The target is the medium/long-chain acyl-CoA thioesterase YigI, and the sequence below may be one domain of it.

Target sequence: MVPMHKAQDPHFVERVRASFARQPAMVLIGASMPVVEAGYTEIHLPHKPHITQQHGYIHGGVVGMIADSAAGYAASTLTAHETGVLTVEYKLNLLAPAEGQLLIAEGSVVRYGRTLIVTRAEVLAVKHGKKTLCALMQQTIMAVHGKKEKAPQDPLEERQTWNIRA

The binder is a nanobody of 115 residues, numbered straight along its chain rather than by an antibody scheme.

Starting binder sequence: QVQLQESGGGLVQAGGSLRLSCAVSGITVSTNAMYWYRQAPGKQRELVAIIQTNGNTDYADSAKGRFTISRDNTKNTVYLQMDNLKPEDTAVYYCNAYRRRRDYWGQGTQVTVSS

Backbone model:
């Protein structure tokens, strides 16, 4: 079960959803993020031919994209308004083929520290309405105090502020 | 509590049309991905159509060009317009959402396409 966490920013849902909506990579692959809660997110990705590998499964890199974003946004839900997040590292284990009509990435905060935030993502492959765990990620995120996410006036400026984070 | 209730099924001749409705309460259709599945007798349940939170849609190959998923955010309702129906479309159709590690299913509505 996801631990109960308390958000520092009362407007975190709007902030996280706006950030997700601005991410062109998520638009490109056709992902949505229907759940945004304190310390927990879900990203849903329908199967599409243009994101598959040579055998028709969703490409492991795309699986990694939604796992990384779900875990990263889960951390972002807990930060203060002026605190950004930067991805330090993650490990992705591909446990089973990403087969089916839909993937669901479930991101959660394992430990929220002042400097380091440890997160996890689990990716479920949905086939015939049945869900199978196909990937697991553990991610380390650094809290960067005194910075905040802003709507980009210059896309290059926005990229620089999150170059290391998910 | 989340509730999904399908309606609009029935008996129709091959080549005909039906529009299914899924009335949703407890979650908002504009902020959730919404799904239509179907299950024919003796077959596994299959995903038919998806409408994402941003409005993007996707369809199973068997439904492309004939079925259209849509939503009405003011009525909190999802629709499946089914045109040019074939006997192989005979199935119980289910509305579905997945949220917070829980599946939500409606009771299903029977669609029967006679030849």
């Amino acid at each position: 079960m996801v631990p109960m966490h308390k958000a520092q920013d009362p407007h975190f849902v709007e902030r996280v959803r706006a950030s997700f909506a601005r991410q062109p990579a998520m638009v490109l692959i056709g992902a949505s993020m229907p759940v945004v809660e304190a310390g927990y997110t879900e990203i849903h990705l329908p199967h599409k031919p243009h994101i598959t590998q040579q055998h028709g499964y969703i490409h492991g890199g795309v699986v990694g994209m939604i796992a990384d974003s779900a875990a990263g946004y889960a951390a972002s839900t807990l930060t203060a308004h002026e605190t950004g997040v930067l991805t330090v590292e993650y490990k992705l284990n591909l446990l089973a083929p990403a087969e089916g009509q839909l993937l669901i990435a479930e991101g959660s905060v394992v430990r929220y520290g002042r400097t380091l935030i440890v997160t996890r993502a689990e990716v479920l492959a949905v086939k015939h309405g049945k869900k199978t765990l196909c990937a697991l990620m553990q991610q380390t995120i650094m809290a960067v105090h005194g910075k905040k996410e802003k709507a980009p006036q210059d896309p290059l400026e926005e990229r620089q502020t999150w170059n290391i984070r998910a | 509590q989340v509730q999904l209730q399908e309606s609009g099924g029935g008996l129709v001749q091959a080549g005909g049309s039906l529009r299914l409705s899924c009335a949703v309460s407890g979650i908002t259709v504009s902020t959730n991905a919404m799904y239509w599945y179907r299950q024919a007798p003796g077959k596994q349940r299959e995903l038919v159509a998806i409408i994402q939170t941003n409005g993007n849609t996707d369809y199973a190959d068997s439904a492309k060009g004939r079925f259209t998923i849509s939503r009405d955010n003011t009525k909190n309702t999802v629709y499946l317009q089914m045109d040019n129906l074939k006997p192989e479309d005979t199935a119980v159709y289910y509305c579905n959402a997945y949220r917070r590690r829980r599946d939500y299913w409606g009771q299903g509505t029977q669609v029967t396409v006679s030849s």

Every structure here is modelled, and every change in binding is a model's prediction; none of it has been measured.

Step 1 is Y98->F, in the binder's CDR3 loop, with the starting design as the baseline. Y98 packs against the target's E42, H44, I104 and K131 and hydrogen-bonds to its E106. The Y98->F mutation is predicted to compromise affinity for the target, so the baseline keeps Y98. F98 still packs on the target's I104 and K131 and picks up L124, but E42, H44 and the hydrogen bond to E106 drop out. Phenylalanine is tyrosine without the hydroxyl, so the likely cost is that lost polar contact.

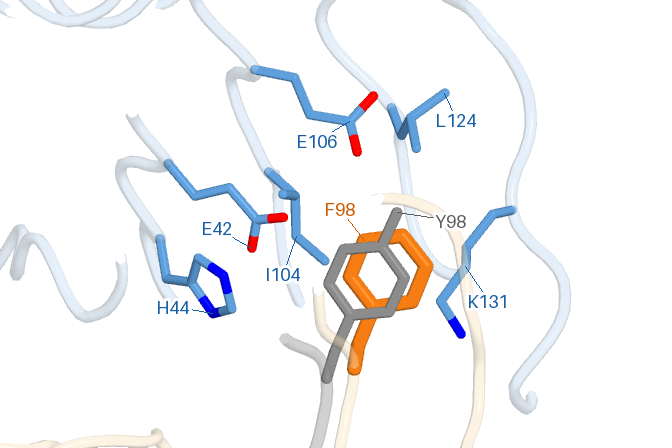
Y98->F in close-up, with the old side chain in gray, the new one in orange, and the target's E42, H44, I104, E106, L124 and K131 in blue. These views use one predicted model apiece and draw its polar contacts as dashes; only those that persist from model to model count as bonds in the text.

Step 2 pairs T31->I in CDR1 with I50->R in CDR2. In the baseline, T31 only grazes the target's P34, while I50 packs against its P46. When T31->I and I50->R are introduced into the baseline, predicted binding declines sharply, and neither is kept. The model finds no dependable placement for this variant, so there are no new contacts to read. Swapping a greasy side chain for a charged one beside a proline is a plausible cause, but the two mutations came together and the blame can't be divided.

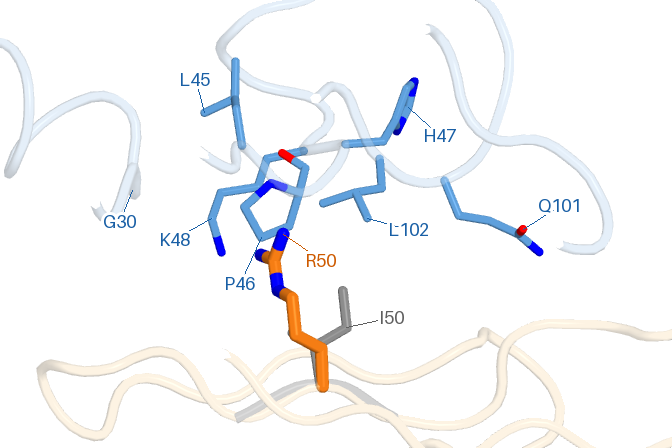
I50->R in close-up, the variant laid onto the earlier design's pose, with the target's G30, L45, P46, H47, K48, Q101 and L102.

Step 3 is D58->E, in CDR2. D58 sits at the rim of the interface, lightly touching the target's P46 and K48.
mutation: D58->E | predicted binding call: about unchanged relative to the baseline.
D58 stays. The longer E58 packs on the target's P46 and forms a salt bridge with its K48, yet no gain is predicted. Both residues are acidic, so the charge facing K48 was probably suitable already.

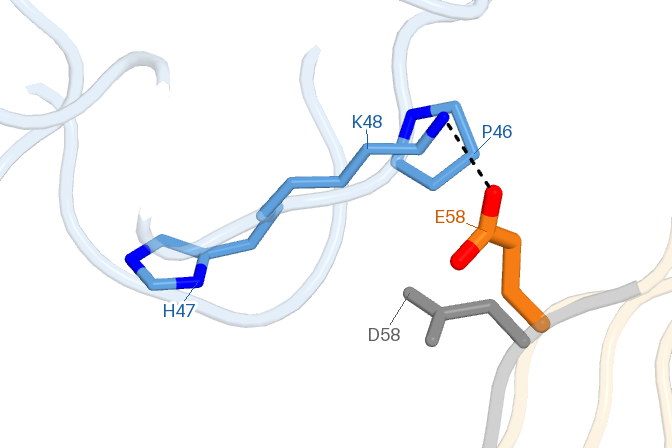
D58->E in close-up, with the target's P46, H47 and K48.

Step 4 is R100->G, in CDR3. R100 packs on the target's E37 and forms a salt bridge with it, while its backbone hydrogen-bonds to the target's E42. As long as R100->G is included, the binder is expected to underperform the baseline, which therefore keeps R100. G100 holds on to the backbone hydrogen bond with E42 but has nothing to offer E37. The likely loss is the positive charge that paired with that acid.

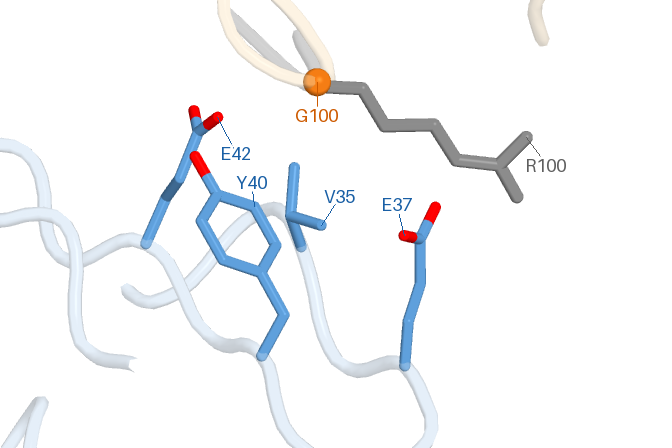
R100->G in close-up, with the target's V35, E37, Y40 and E42.

Step 5 is R101->L, one residue further along CDR3. R101 packs on the target's E106, forms a salt bridge with it, and makes a backbone hydrogen bond to the target's E42. From what the model says, R101->L likely diminishes binding, and by a wide margin. The baseline is unchanged. No reliable pose comes back for the variant, so its contacts can't be compared. Leucine has no charge to set against E106, which probably matters here.

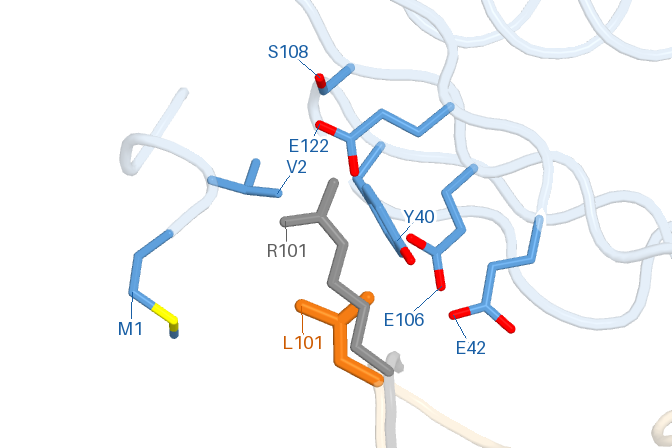
R101->L in close-up, the variant laid onto the earlier design's pose, with the target's M1, V2, Y40, E42, E106, S108 and E122.

Step 6 is Q52->I, in CDR2. The side chain of Q52 hydrogen-bonds to the backbone of the target's G30 and to its S32, and also packs on S32. The Q52->I variant's predicted binding roughly parallels the baseline, and Q52 is retained. I52 gives up both hydrogen bonds and packs on the target's P46 instead. Elsewhere, the binder's L47 gains the target's H128 and Y98 gains L124, while Y35 loses its hydrogen bond to H44, and Q44 and R45 lose H128. The new apolar contacts may offset the polar ones that disappear.

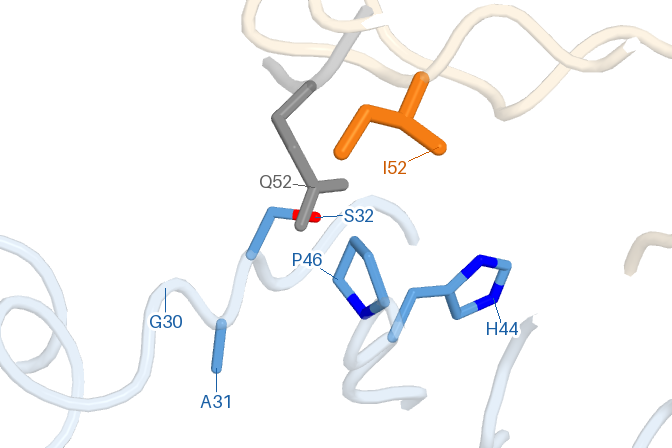
Q52->I in close-up, with the target's G30, A31, S32, H44 and P46.

Step 7 pairs R99->F with R100->N, both in CDR3. R99 packs on the target's V35; R100 has its salt bridge and packing with E37, plus the backbone hydrogen bond to E42. Together, the R99->F and R100->N mutations are predicted to compromise affinity for the target, and neither is carried forward. F99 only brushes the target's E37, and N100 holds no lasting contact, though the binder's Q44 gains a hydrogen bond to the target's H128. Two positive charges leave an acidic neighborhood, which fits the decline. Step 4 makes position 100 a reasonable suspect, but nothing here isolates R99->F.

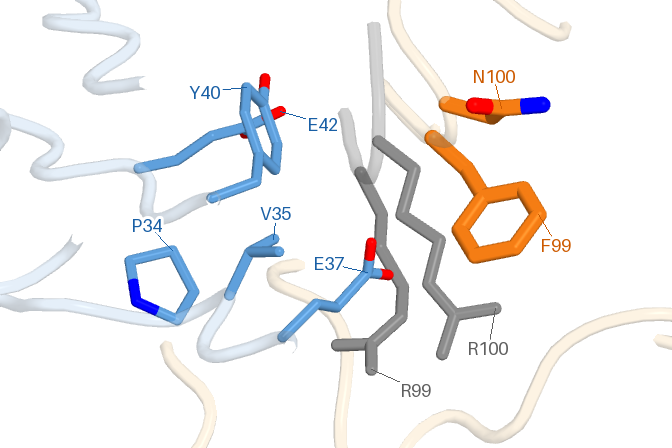
R99->F and R100->N in close-up, with the target's P34, V35, E37, Y40 and E42.

Step 8 is N54->E, in CDR2. N54 has no lasting contact with the target. When N54->E is introduced into the baseline, predicted binding holds about steady, and N54 remains. E54 makes only a light touch on the target's S32 and M33. With so little contact before or after, the side chain at this position probably contributes little.

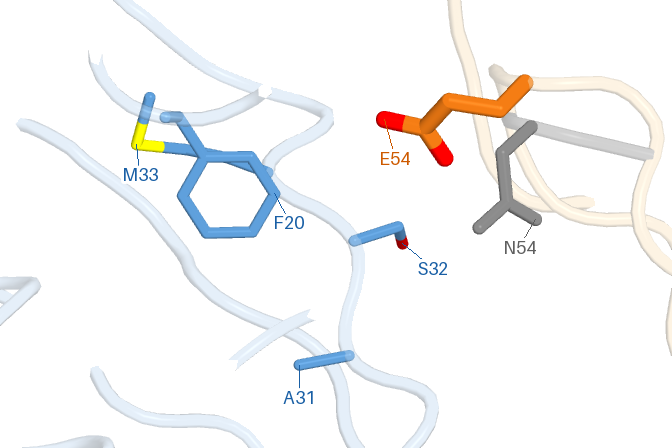
N54->E in close-up, with the target's F20, A31, S32 and M33.

Step 9 is R101->F, back at the CDR3 position that pairs with the target's E106 and reaches E42 through its backbone.
mutation: R101->F | predicted binding call: far weaker relative to the baseline.
R101 stays. Again the model can't place the variant with any confidence. Phenylalanine is larger than leucine but equally uncharged, so size alone doesn't seem to replace the positive charge.

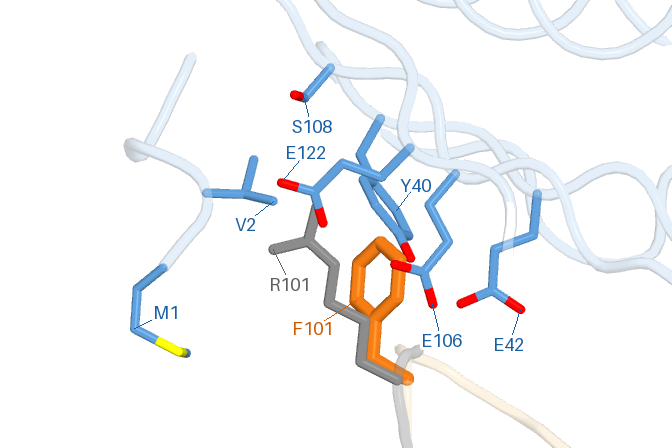
R101->F in close-up, the variant laid onto the earlier design's pose, with the target's M1, V2, Y40, E42, E106, S108 and E122.

Step 10 is N32->S, in CDR1. N32 makes just a glancing contact with the target's P34. As long as N32->S is included, the binder is expected to outbind the baseline, so S32 is carried forward. S32 makes the same glancing contact with P34. The contacts don't explain the gain.

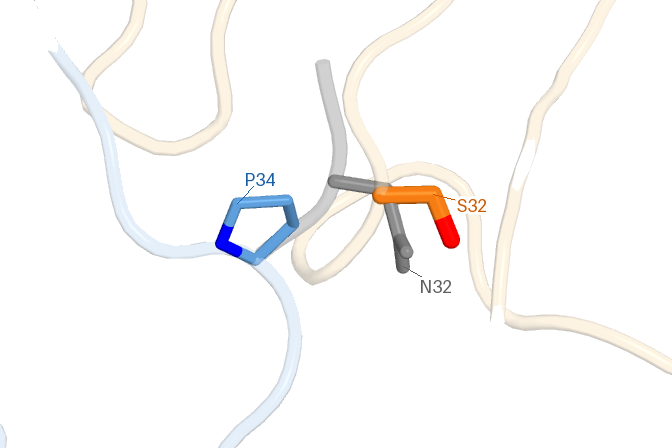
N32->S in close-up, with the target's P34.

Step 11 is Y98->G, in CDR3, now on the baseline with S32. Y98 packs on the target's H44, I104 and K131 and hydrogen-bonds to E106. From what the model says, Y98->G likely diminishes binding severely; Y98 is kept. The variant has no trustworthy pose. Glycine removes the whole side chain, ring and hydroxyl together, which is probably enough to account for the drop.

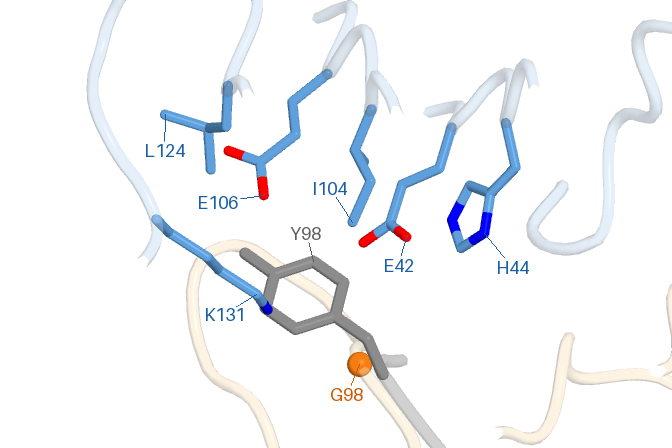
Y98->G in close-up, with the target's E42, H44, I104, E106, L124 and K131.

Step 12 is Y98->L, at the same position with the same starting contacts. The Y98->L variant's predicted binding falls far below the baseline, which stays put. L98 packs on the target's I104 and V126 but loses H44, K131 and the hydrogen bond to E106. Its neighbors shift too: the binder's R100 leaves the target's E37 for E106, R99 gains a backbone hydrogen bond to K131, and Y37 loses G129. Leucine is greasy, but it has neither an aromatic ring nor a hydroxyl, and this site seems to use both.

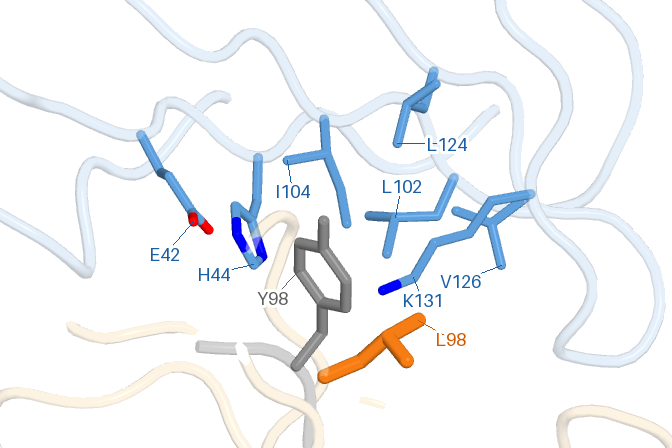
Y98->L in close-up, with the target's E42, H44, L102, I104, L124, V126 and K131.

Step 13 pairs T31->N in CDR1 with R101->K in CDR3. T31 lightly touches the target's P34. R101 packs on the target's Y40 and E106, has its salt bridge with E106, and hydrogen-bonds through its backbone to E42. Together, the T31->N and R101->K mutations are predicted to boost affinity for the target, and both join the baseline. N31 still only touches P34. K101 keeps the packing and the backbone hydrogen bond, although the salt bridge is no longer a steady feature of this model. Lysine does preserve the positive charge that leucine and phenylalanine lacked, but the pair doesn't show which mutation helps.

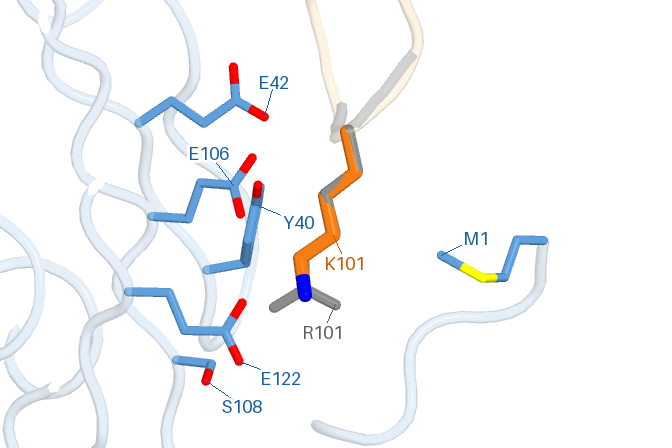
R101->K in close-up, with the target's M1, Y40, E42, E106, S108 and E122.

Step 14 pairs Q52->T with D58->T, both in CDR2. Q52 hydrogen-bonds to the target's S32 and the backbone of G30, and packs on S32 and P46; D58 lightly touches P46, H47 and K48. When Q52->T and D58->T are introduced into the baseline, predicted binding declines sharply, and both are dropped. T52 packs only on the target's S32, and T58 packs on P46. The binder's A33 loses H44, and R99 trades its hydrogen bond to the backbone of P34 for a salt bridge with E37. One possible factor is the loss of the negative charge near K48, which D58->E had preserved, but the pair leaves this unresolved.

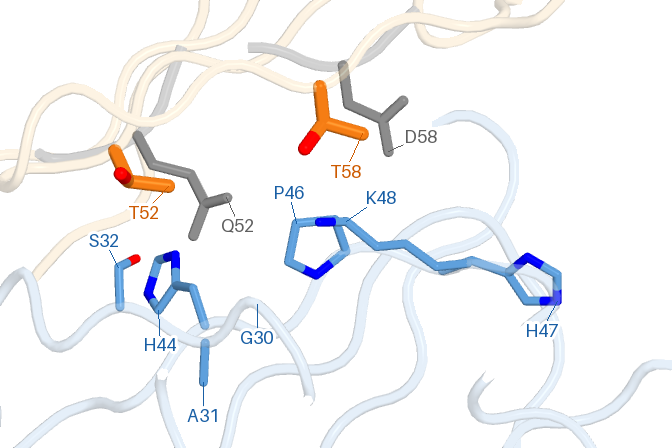
Q52->T and D58->T in close-up, with the target's G30, A31, S32, H44, P46, H47 and K48.

Step 15 is Y98->D, in CDR3. In this baseline Y98 packs on the target's E42, H44, I104, E106 and K131, with the hydrogen bond to E106.
mutation: Y98->D | predicted binding call: far weaker relative to the baseline.
Y98 stays. The model offers no secure pose. Aspartate loses the ring and brings a negative charge close to the target's E42 and E106, so repulsion is a likely contributor.

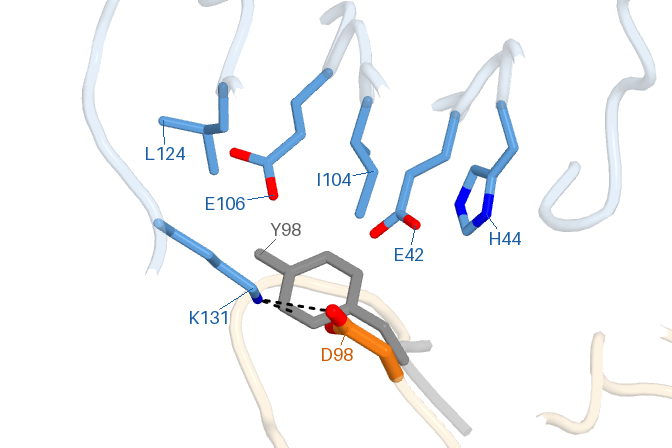
Y98->D in close-up, with the target's E42, H44, I104, E106, L124 and K131.

Step 16 is T53->S, in CDR2. T53 packs on the target's P34. As long as T53->S is included, the binder is expected to outbind the baseline, and S53 is carried forward. S53 still packs on P34, while N31 in CDR1 gains a hydrogen bond to the target's R17. That extra polar contact may help, though how the smaller side chain brings it about isn't clear.

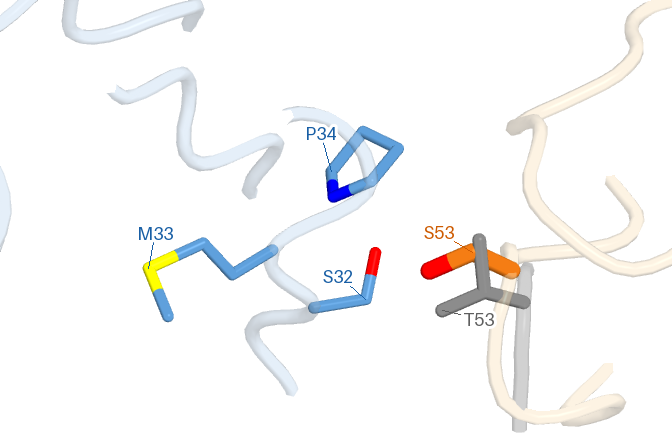
T53->S in close-up, with the target's S32, M33 and P34.

That is the last step, and the baseline it leaves is the best design overall. It carries T31->N, N32->S, T53->S and R101->K, and is predicted to bind far better than the start.

Final binder sequence: QVQLQESGGGLVQAGGSLRLSCAVSGITVSNSAMYWYRQAPGKQRELVAIIQSNGNTDYADSAKGRFTISRDNTKNTVYLQMDNLKPEDTAVYYCNAYRRKRDYWGQGTQVTVSS

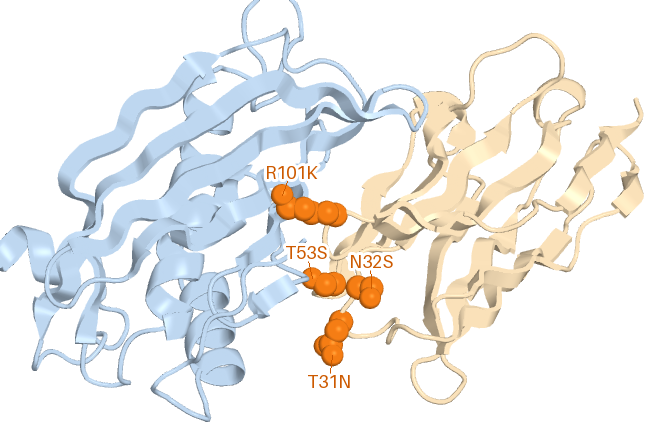
The whole final complex, target in pale blue and binder in pale orange, with the side chains that differ from the start as orange spheres.

What this target wants, as far as the predictions go, is centered on the binder's CDR3. Position 98 favors tyrosine: an aromatic ring among the target's H44, I104 and K131, with a hydroxyl for E106. Losing only the hydroxyl is predicted to hurt, and glycine, leucine and aspartate are predicted to hurt far more.

Position 101 favors a positive charge beside the target's E106. Leucine and phenylalanine both fare very badly, while lysine appears in an improved design, with the credit shared with T31->N. In the final model K101 does form the salt bridge with E106. Position 100 favors arginine, paired with the target's E37; glycine there is predicted to cost binding, and asparagine does so alongside R99->F.

CDR1 and CDR2 are more tolerant, within limits. Small or polar residues suit positions 31, 32 and 53 near the target's P34 and R17, although the contacts only partly explain those gains. Position 52 accepts isoleucine, and position 58 accepts either acid, but changing both to threonine is predicted to be costly. Position 54 seems to matter little. I50 is best left greasy against the target's P46, a cautious reading, since I50->R was only tried with T31->I.

The predictions therefore favor keeping Y98 and the positive charges at 100 and 101, avoiding uncharged side chains at those two charged positions, and looking for gains through small changes in CDR1 and CDR2.